The starting design was a nanobody modelled with its CDR1 and CDR3 loops against a mostly helical surface of its target, avian LYR motif-containing protein 2.

Target sequence: MAASRLPPSTLTLRQFLRRQQVLQLYRRILRALRDVPAEADRRHLQQWAREEFRRNKDATEEDAIRMMITQGHMQLRELQKALKLAKS

Starting nanobody: QLQLQESGPGLVKPSETLSLTCTVSGGSVNSILAEWGWIRQPPGKGLEWIGHINYKGNTKYEPSLENRVTISVDTSKNQFSLKLSSVTAADTAVYYCARKFVIIPAIHRGQGTLVTVSS

A model of the two together, with the target as the first chain:
Amino acid sequence: MAASRLPPSTLTLRQFLRRQQVLQLYRRILRALRDVPAEADRRHLQQWAREEFRRNKDATEEDAIRMMITQGHMQLRELQKALKLAKS
Amino acid sequence: QLQLQESGPGLVKPSETLSLTCTVSGGSVNSILAEWGWIRQPPGKGLEWIGHINYKGNTKYEPSLENRVTISVDTSKNQFSLKLSSVTAADTAVYYCARKFVIIPAIHRGQGTLVTVSS
């Protein structure tokens, strides 16, 4: 789809689907953070994650969105690993 | 909130051991999500990572320093420390303690303390 045929603020289908992937990743991160045992750490990281999502929720550049998805998967994996190790 | 404060001697003689302590307030060194580390900046040069330790006591050190560095944690005092043995003038630097949280890209670091290696 050629972005030049649309108004600058209009998302393409691909951009919309990528944005939904970013939203899903941040929701998964927030859910995983509920398992953080130290309340102060949990609240700090939840606030950070919400602010990071708010900063990035309206991204429209495909490369920026792809980077957010890659970074979010890495962050979720690191968080899940840390939580699993704490339980063992 | 989180505060990190370096403490230790500002002058160390060559061949002796540089020893620094970082006191943590507003957070816990036993956090499962944090790595606690040391960074230094020699005069006129960039920042150099020295190493870090996590809540289980697992360490990772800069390979060129590995044989001379020990990082440890004292959970009862909420502190972590650096020992760098066999120092030379090349080890003169501003030393910073730091925290890296798992998902946060930015590192929180202390104010820094100058350590001079001199006779």
């Amino acid at each position: 789809m050629a972005a030049s045929r649309l108004p600058p603020s209009t998302l393409t289908l691909r951009q919309f689907l990528r944005r939904q992937q970013v939203l899903q990743l941040y929701r998964r991160i927030l859910r995983a953070l509920r398992d953080v045992p130290a309340e102060a750490d949990r609240r700090h990281l939840q606030q950070w994650a919400r602010e990071e999502f708010r900063r990035n929720k309206d991204a429209t550049e495909e490369d920026a969105i792809r980077m957010m998805i890659t970074q979010g998967h890495m962050q979720l994996r690191e968080l899940q690993k840390a939580l699993k190790l704490a339980k063992s | 909130q989180l505060q990190l404060q370096e403490s230790g001697p500002g002058l160390v003689k060559p061949s002796e051991t540089l020893s620094l302590t970082c006191t943590v307030s507003g957070g816990s060194v036993n956090s499962i999500l944090a790595e606690w580390g040391w960074i230094r900046q020699p005069p006129g040069k960039g920042l150099e990572w020295i190493g870090h330790i996590n809540y289980k006591g697992n360490t990772k050190y800069e390979p060129s320093l590995e044989n001379r560095v020990t990082i440890s944690v004292d959970t009862s005092k909420n502190q972590f420390s650096l020992k760098l043995s066999s120092v030379t003038a090349a080890d003169t630097a501003v030393y910073y303690c730091a925290r890296k949280f798992v998902i946060i890209p930015a590192i929180h670091r202390g104010q820094g303390t100058l350590v001079t290696v001199s006779s």

Residues are numbered sequentially along each chain, not by an antibody scheme. In CDR1, Ser31 hydrogen-bonded to target Asp41, Ile32 lay against target Pro37 and Ala86, and Leu33 met target Val36, Leu45 and Leu79. CDR3 presented a hydrophobic stretch, Phe101 through Pro105, to the surface around target Leu45, Trp48 and Gln75. All structures and effects on binding were computed rather than measured.

Round 1 paired Ser31Thr with Ile104Phe, and predicted binding was weaker. Ser31 had bonded to target Asp41, while Ile104 had rested on target Leu45 and Trp48. Added bulk at either site may have interfered, but the variant could not be placed reliably.

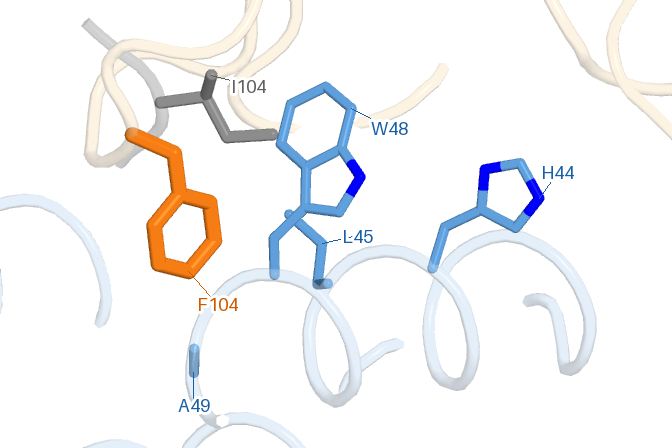
Ile104Phe, with the old side chain gray, the new one orange, and target residues including Leu45 and Trp48 blue. Dashes in these pictures mark polar contacts in a single prediction; only those that persist from model to model count as bonds in the text.

In round 2, Arg99His and Ile103Leu together were expected to hurt. Arg99 had only grazed target His44, whereas Ile103 had contacted target Leu33, Leu45, Trp48 and Gln75. Leucine's different branching may have fitted less well, though no dependable pose emerged to show it.

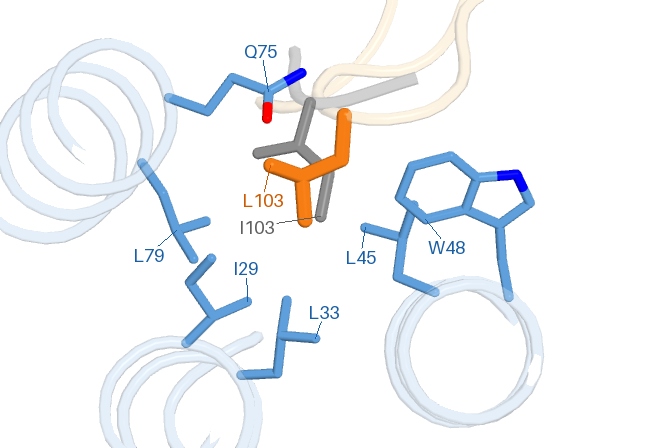
Ile103Leu among target Leu33, Leu45, Trp48 and Gln75.

Round 3 tried Ser31Lys and Lys56Val, leaving predicted binding about the same. Lys31 turned the hydrogen bond with target Asp41 into a salt bridge, and Val56 settled against target Leu85, which Lys56 had only brushed. Binder Tyr55 gained contacts with target Ala82 and Ala86, while binder Leu33 traded target Leu45 for Ala82. The added contacts brought no clear benefit, and neither substitution was kept.

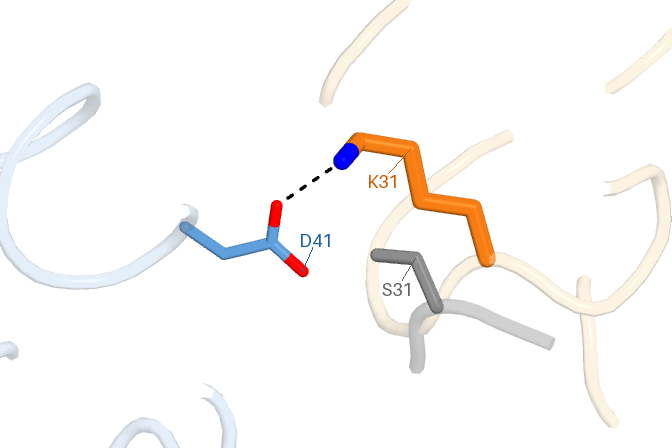
Ser31Lys beside target Asp41.

Val102Leu with Ile103Thr, in round 4, gave a predicted loss. Val102 had leaned on target Glu78, and Ile103 had occupied a largely nonpolar patch. A smaller, polar threonine plausibly suited that patch poorly, although the new contacts were uncertain.

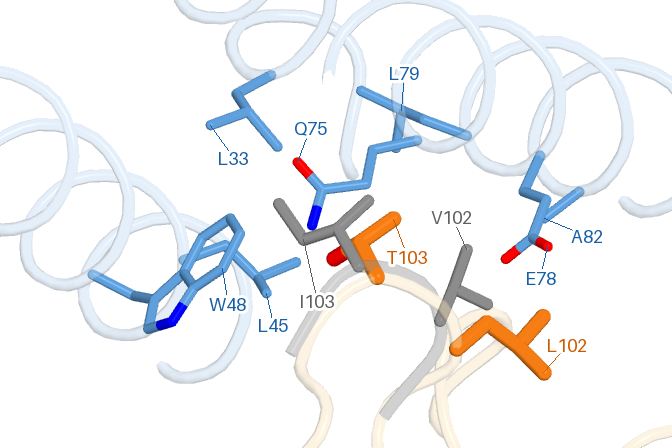
Ile103Thr and Val102Leu near target Leu45, Trp48, Gln75 and Glu78.

Round 5 combined Tyr55Val with Val102Leu, and the variant was expected to be a weaker binder. Tyr55, in CDR2, had only skimmed target Leu85 and Ala86. Leu102 had now appeared in two losses, hinting at limited room beside target Glu78, but it was never tried alone and neither variant docked convincingly.

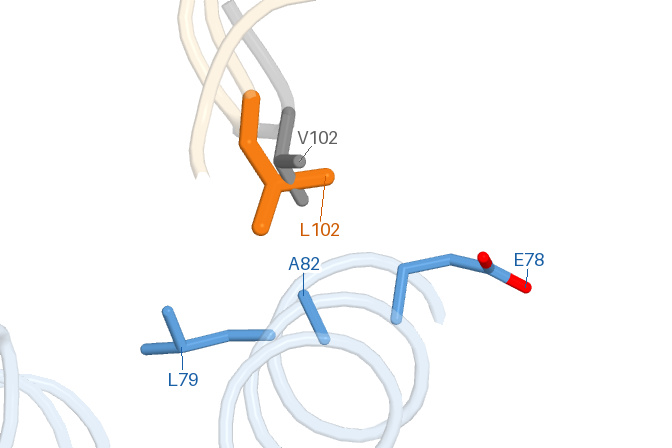
Val102Leu beside target Glu78, Leu79 and Ala82.

Asn30Ser, Ile32Val and Ala106Asn made little predicted difference in round 6. Binder positions 30 and 106 had no consistent contact before or after, and Val32 still reached target Pro37 and Ala86, so the shorter side chain apparently sufficed. Binder Leu33 lost touch with target Leu45. The starting design remained the best design so far.

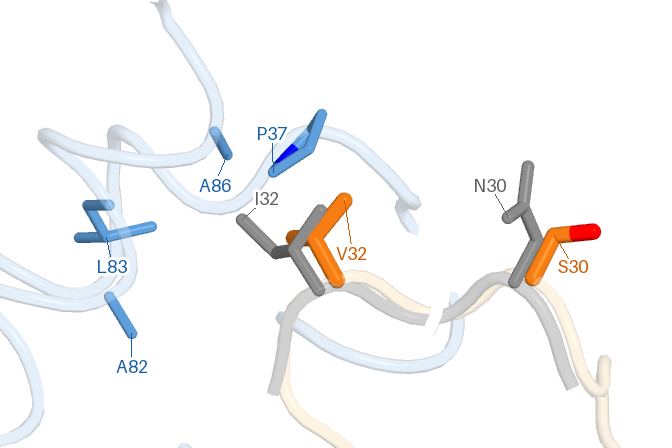
Ile32Val and Asn30Ser, with target Pro37 and Ala86.

Predicted binding was weaker with Ser31Thr and Tyr55Lys in round 7. The serine's bond to target Asp41 and the tyrosine's light contact with target Leu85 and Ala86 gave way to an ill-defined complex. Both Thr31 variants had now fared poorly, perhaps because of threonine's branching, but each carried a second change.

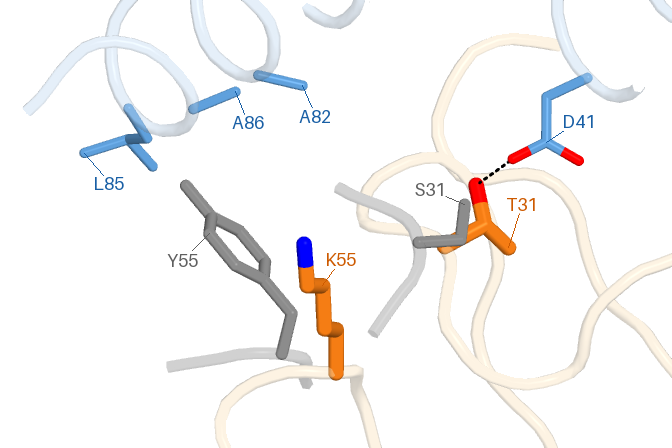
Ser31Thr and Tyr55Lys, with target Asp41, Leu85 and Ala86.

Round 8 introduced Ile32Leu and Tyr55Asp, a predicted loss. The first reshaped a side chain lying against target Pro37 and Ala86, and the second put a negative charge near target Leu85. Either could have been unfavorable, and there was no trustworthy pose to separate them.

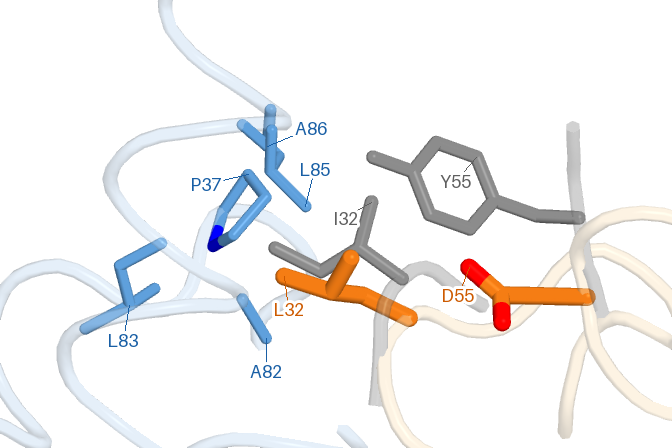
Ile32Leu and Tyr55Asp near target Pro37, Leu85 and Ala86.

In round 9, the combination of Lys56Phe, Ile103Lys and Ile104Trp was expected to hurt. Both isoleucines had covered target Leu45 and Trp48, while Lys56 was peripheral. The new arrangement was unresolved, but burying a charge next to a bulky indole would probably be costly on that surface.

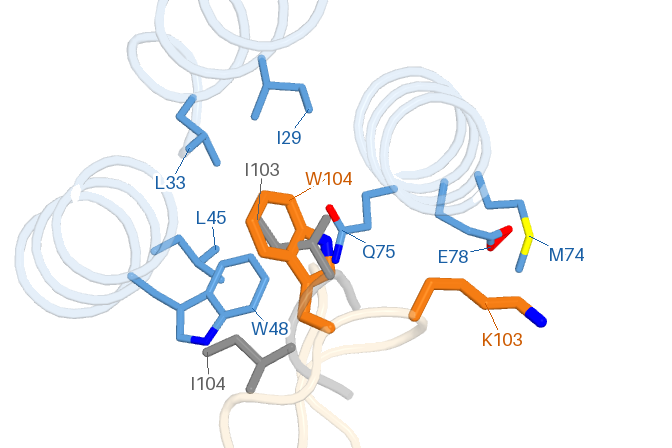
Ile103Lys and Ile104Trp around target Leu45, Trp48 and Gln75.

Ser31Asn and Phe101Lys followed in round 10, with weaker predicted binding. The Phe101 ring had lain across target Asp41, His44 and Leu45. Lysine could in principle pair with the aspartate, which also bonded to binder Ser31, but it lacks a flat packing face, and no credible pose supported such a pairing.

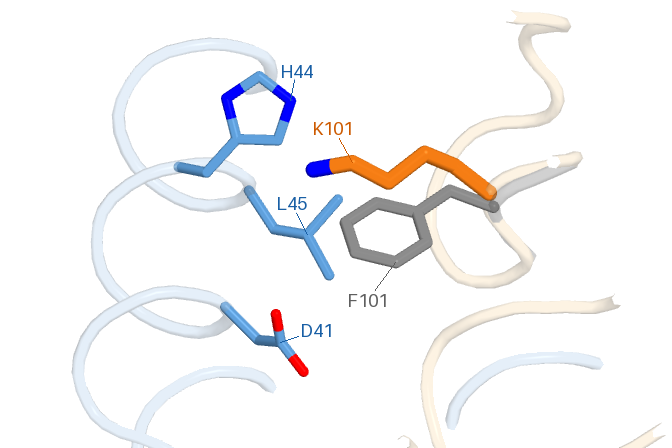
Phe101Lys laid onto the earlier pose, beside target Asp41, His44 and Leu45.

Round 11 brought Phe101Tyr, Ile103Met and Ile104Val, and the variant was expected to be a stronger binder. Tyr101 kept the ring's contacts and added a hydrogen bond to target Asp41. Met103 retained target Leu45, Trp48 and Gln75, including the backbone hydrogen bond to Gln75, and exchanged target Leu33 for Ile29 and Leu79. Its flexible, unbranched chain may have followed this nonpolar surface better. The smaller Val104 held target Trp48 but let go of Leu45. No single substitution could be credited, and all three were carried forward in the best design so far.

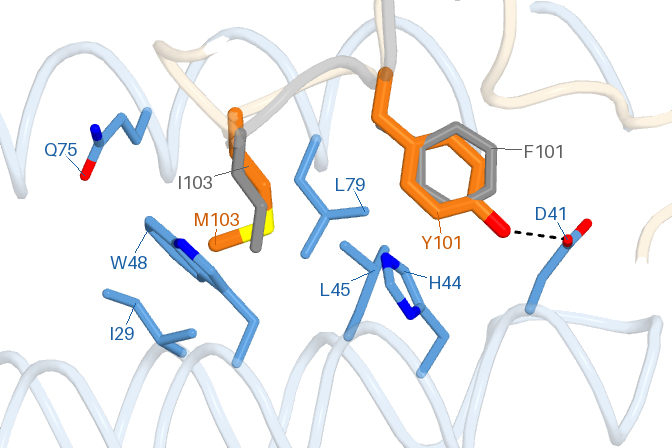
Ile103Met and Phe101Tyr among target Ile29, Asp41, Trp48 and Leu79.

On that background, round 12 tried Tyr101Leu and Val102Phe, and predicted binding was far weaker. Leucine could not supply the tyrosine's hydrogen bond to target Asp41, and phenylalanine may have crowded target Glu78 and Leu79, where valine had fitted. The variant's own contacts could not be established.

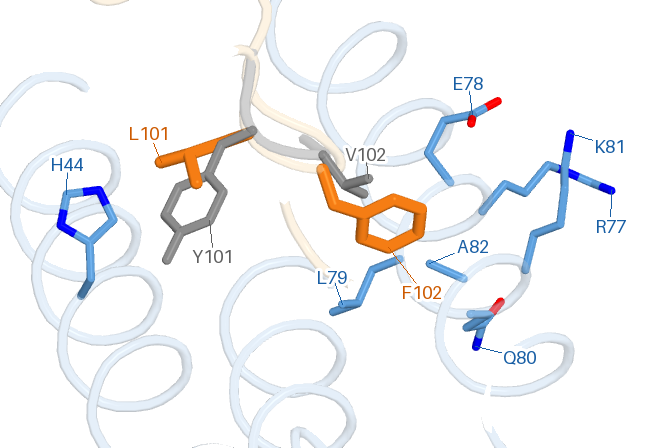
Val102Phe and Tyr101Leu laid onto the earlier pose, with target His44, Glu78 and Leu79.

Ser31Gly, Tyr55His and Tyr101Leu gave a predicted loss in round 13. Besides altering the marginal contact at binder position 55, they removed both hydroxyls that had bonded to target Asp41. That offered a plausible explanation, although the binding geometry was uncertain.

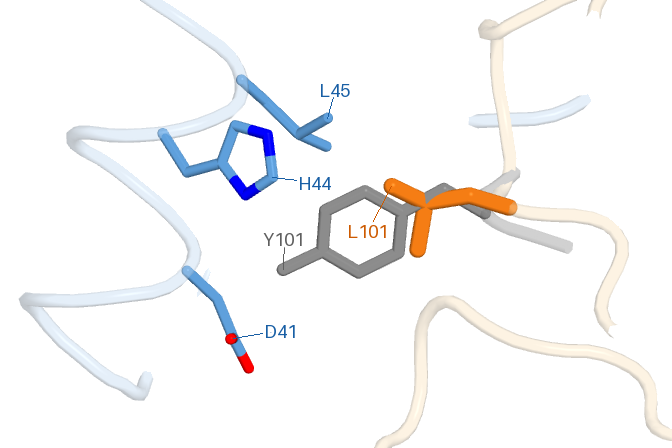
Tyr101Leu beside target Asp41, His44 and Leu45.

Round 14 combined Ile32Val with the reversions Met103Ile and Val104Ile, and was expected to hurt badly. Met103 had reached target Ile29 and Leu79, with Val104 on target Trp48, but now no reliable placement was found despite Tyr101. Since Val32 had been tolerated in round 6, this suggested that the methionine, the neighboring valine or both mattered.

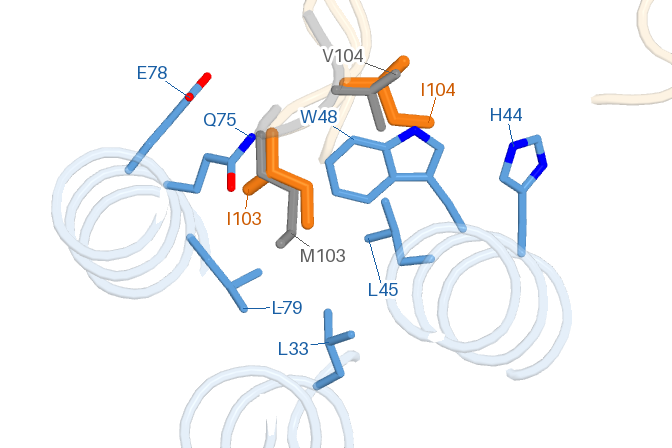
Met103Ile and Val104Ile near target Leu45, Trp48, Gln75 and Leu79.

With Leu33Phe, Lys56His and Tyr101Thr, the round 15 variant was expected to be a weaker binder. Binder Leu33 had nestled against target Val36 and Leu45, where a ring might not fit, and threonine was probably too short to replace tyrosine across target Asp41 and His44. The modelled complex was too uncertain to confirm either idea.

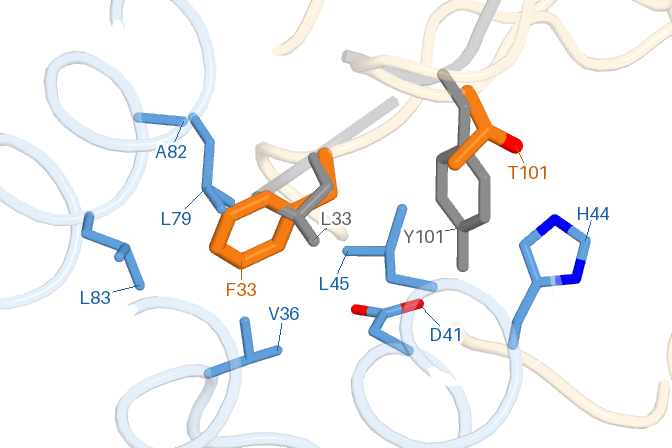
Leu33Phe and Tyr101Thr among target Val36, Asp41, His44 and Leu45.

Round 16 paired Leu33Asn with Tyr55His, for a large predicted loss. Tyr55 had contributed little contact, so the likelier cause was a polar amide replacing leucine against target Val36 and Leu45. No well-defined pose was available to test this.

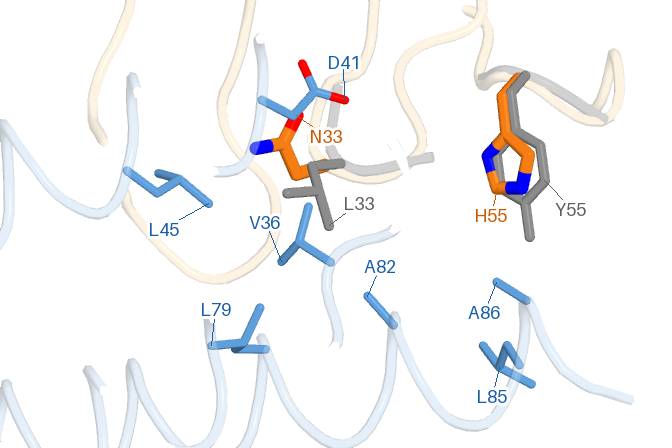
Leu33Asn and Tyr55His laid onto the earlier pose, with target Val36, Leu45 and Leu85.

In round 17, Asn30Ser and Leu33Val made predicted binding far stronger. Binder position 30 still had no lasting contact, while Val33 kept target Val36 and Leu45 and added Asp41 as the pose shifted. The shorter hydrophobic side chain may have let the nanobody seat better. Ser30 had appeared in the neutral round 6, but the two substitutions were not separated here. Both were kept.

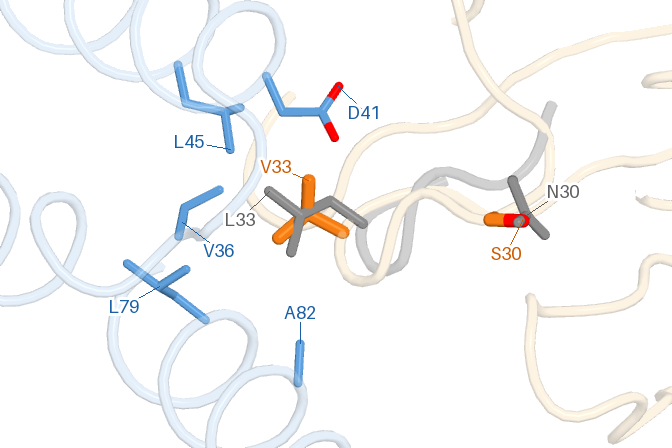
Leu33Val and Asn30Ser, with target Val36, Asp41 and Leu45.

This was the best design overall, carrying Asn30Ser, Leu33Val, Phe101Tyr, Ile103Met and Ile104Val. It was expected to be a far stronger binder than the start, although its interface was predicted with only moderate confidence.

Final nanobody: QLQLQESGPGLVKPSETLSLTCTVSGGSVSSIVAEWGWIRQPPGKGLEWIGHINYKGNTKYEPSLENRVTISVDTSKNQFSLKLSSVTAADTAVYYCARKYVMVPAIHRGQGTLVTVSS

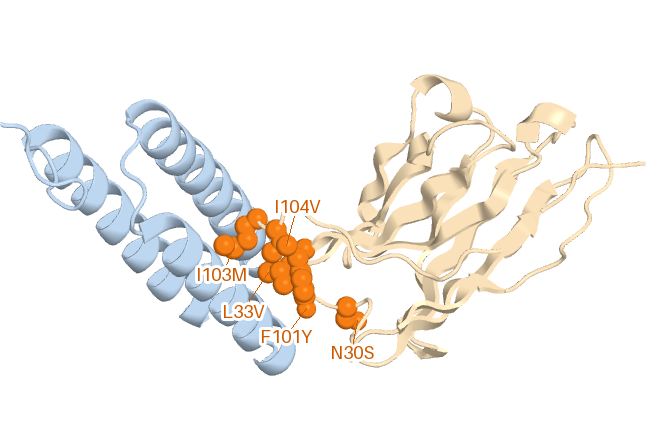
The final complex, with the target pale blue, the binder pale orange and side chains differing from the start as orange spheres.

For this target, the predictions favored a closely fitted hydrophobic surface with hydrogen bonds to target Asp41, supplied by binder Ser31 and the aromatic Tyr101. They favored a flexible, nonpolar Met103, which finally lay against target Ile29, Trp48, Gln75 and Leu79 and made backbone hydrogen bonds to Gln75 and Glu78. Compact residues flanked it, with Val102 on target Leu79, and Val104 and Pro105 on target Trp48. In CDR1, the preference was for branched aliphatic side chains, with Ile32 against target Pro37 and Ala86 and the small Val33 against target Val36, Asp41 and Leu45. The unchanged Tyr55 and Lys56 completed the interface, bonding to the backbones of target Ala86 and Leu85, respectively.

The predictions disfavored variants that lost the ring at binder position 101, put polar or charged side chains at 33 or 103, or added bulk at 33, 102 or 104. Because every round changed several residues, these preferences were inferred from combinations.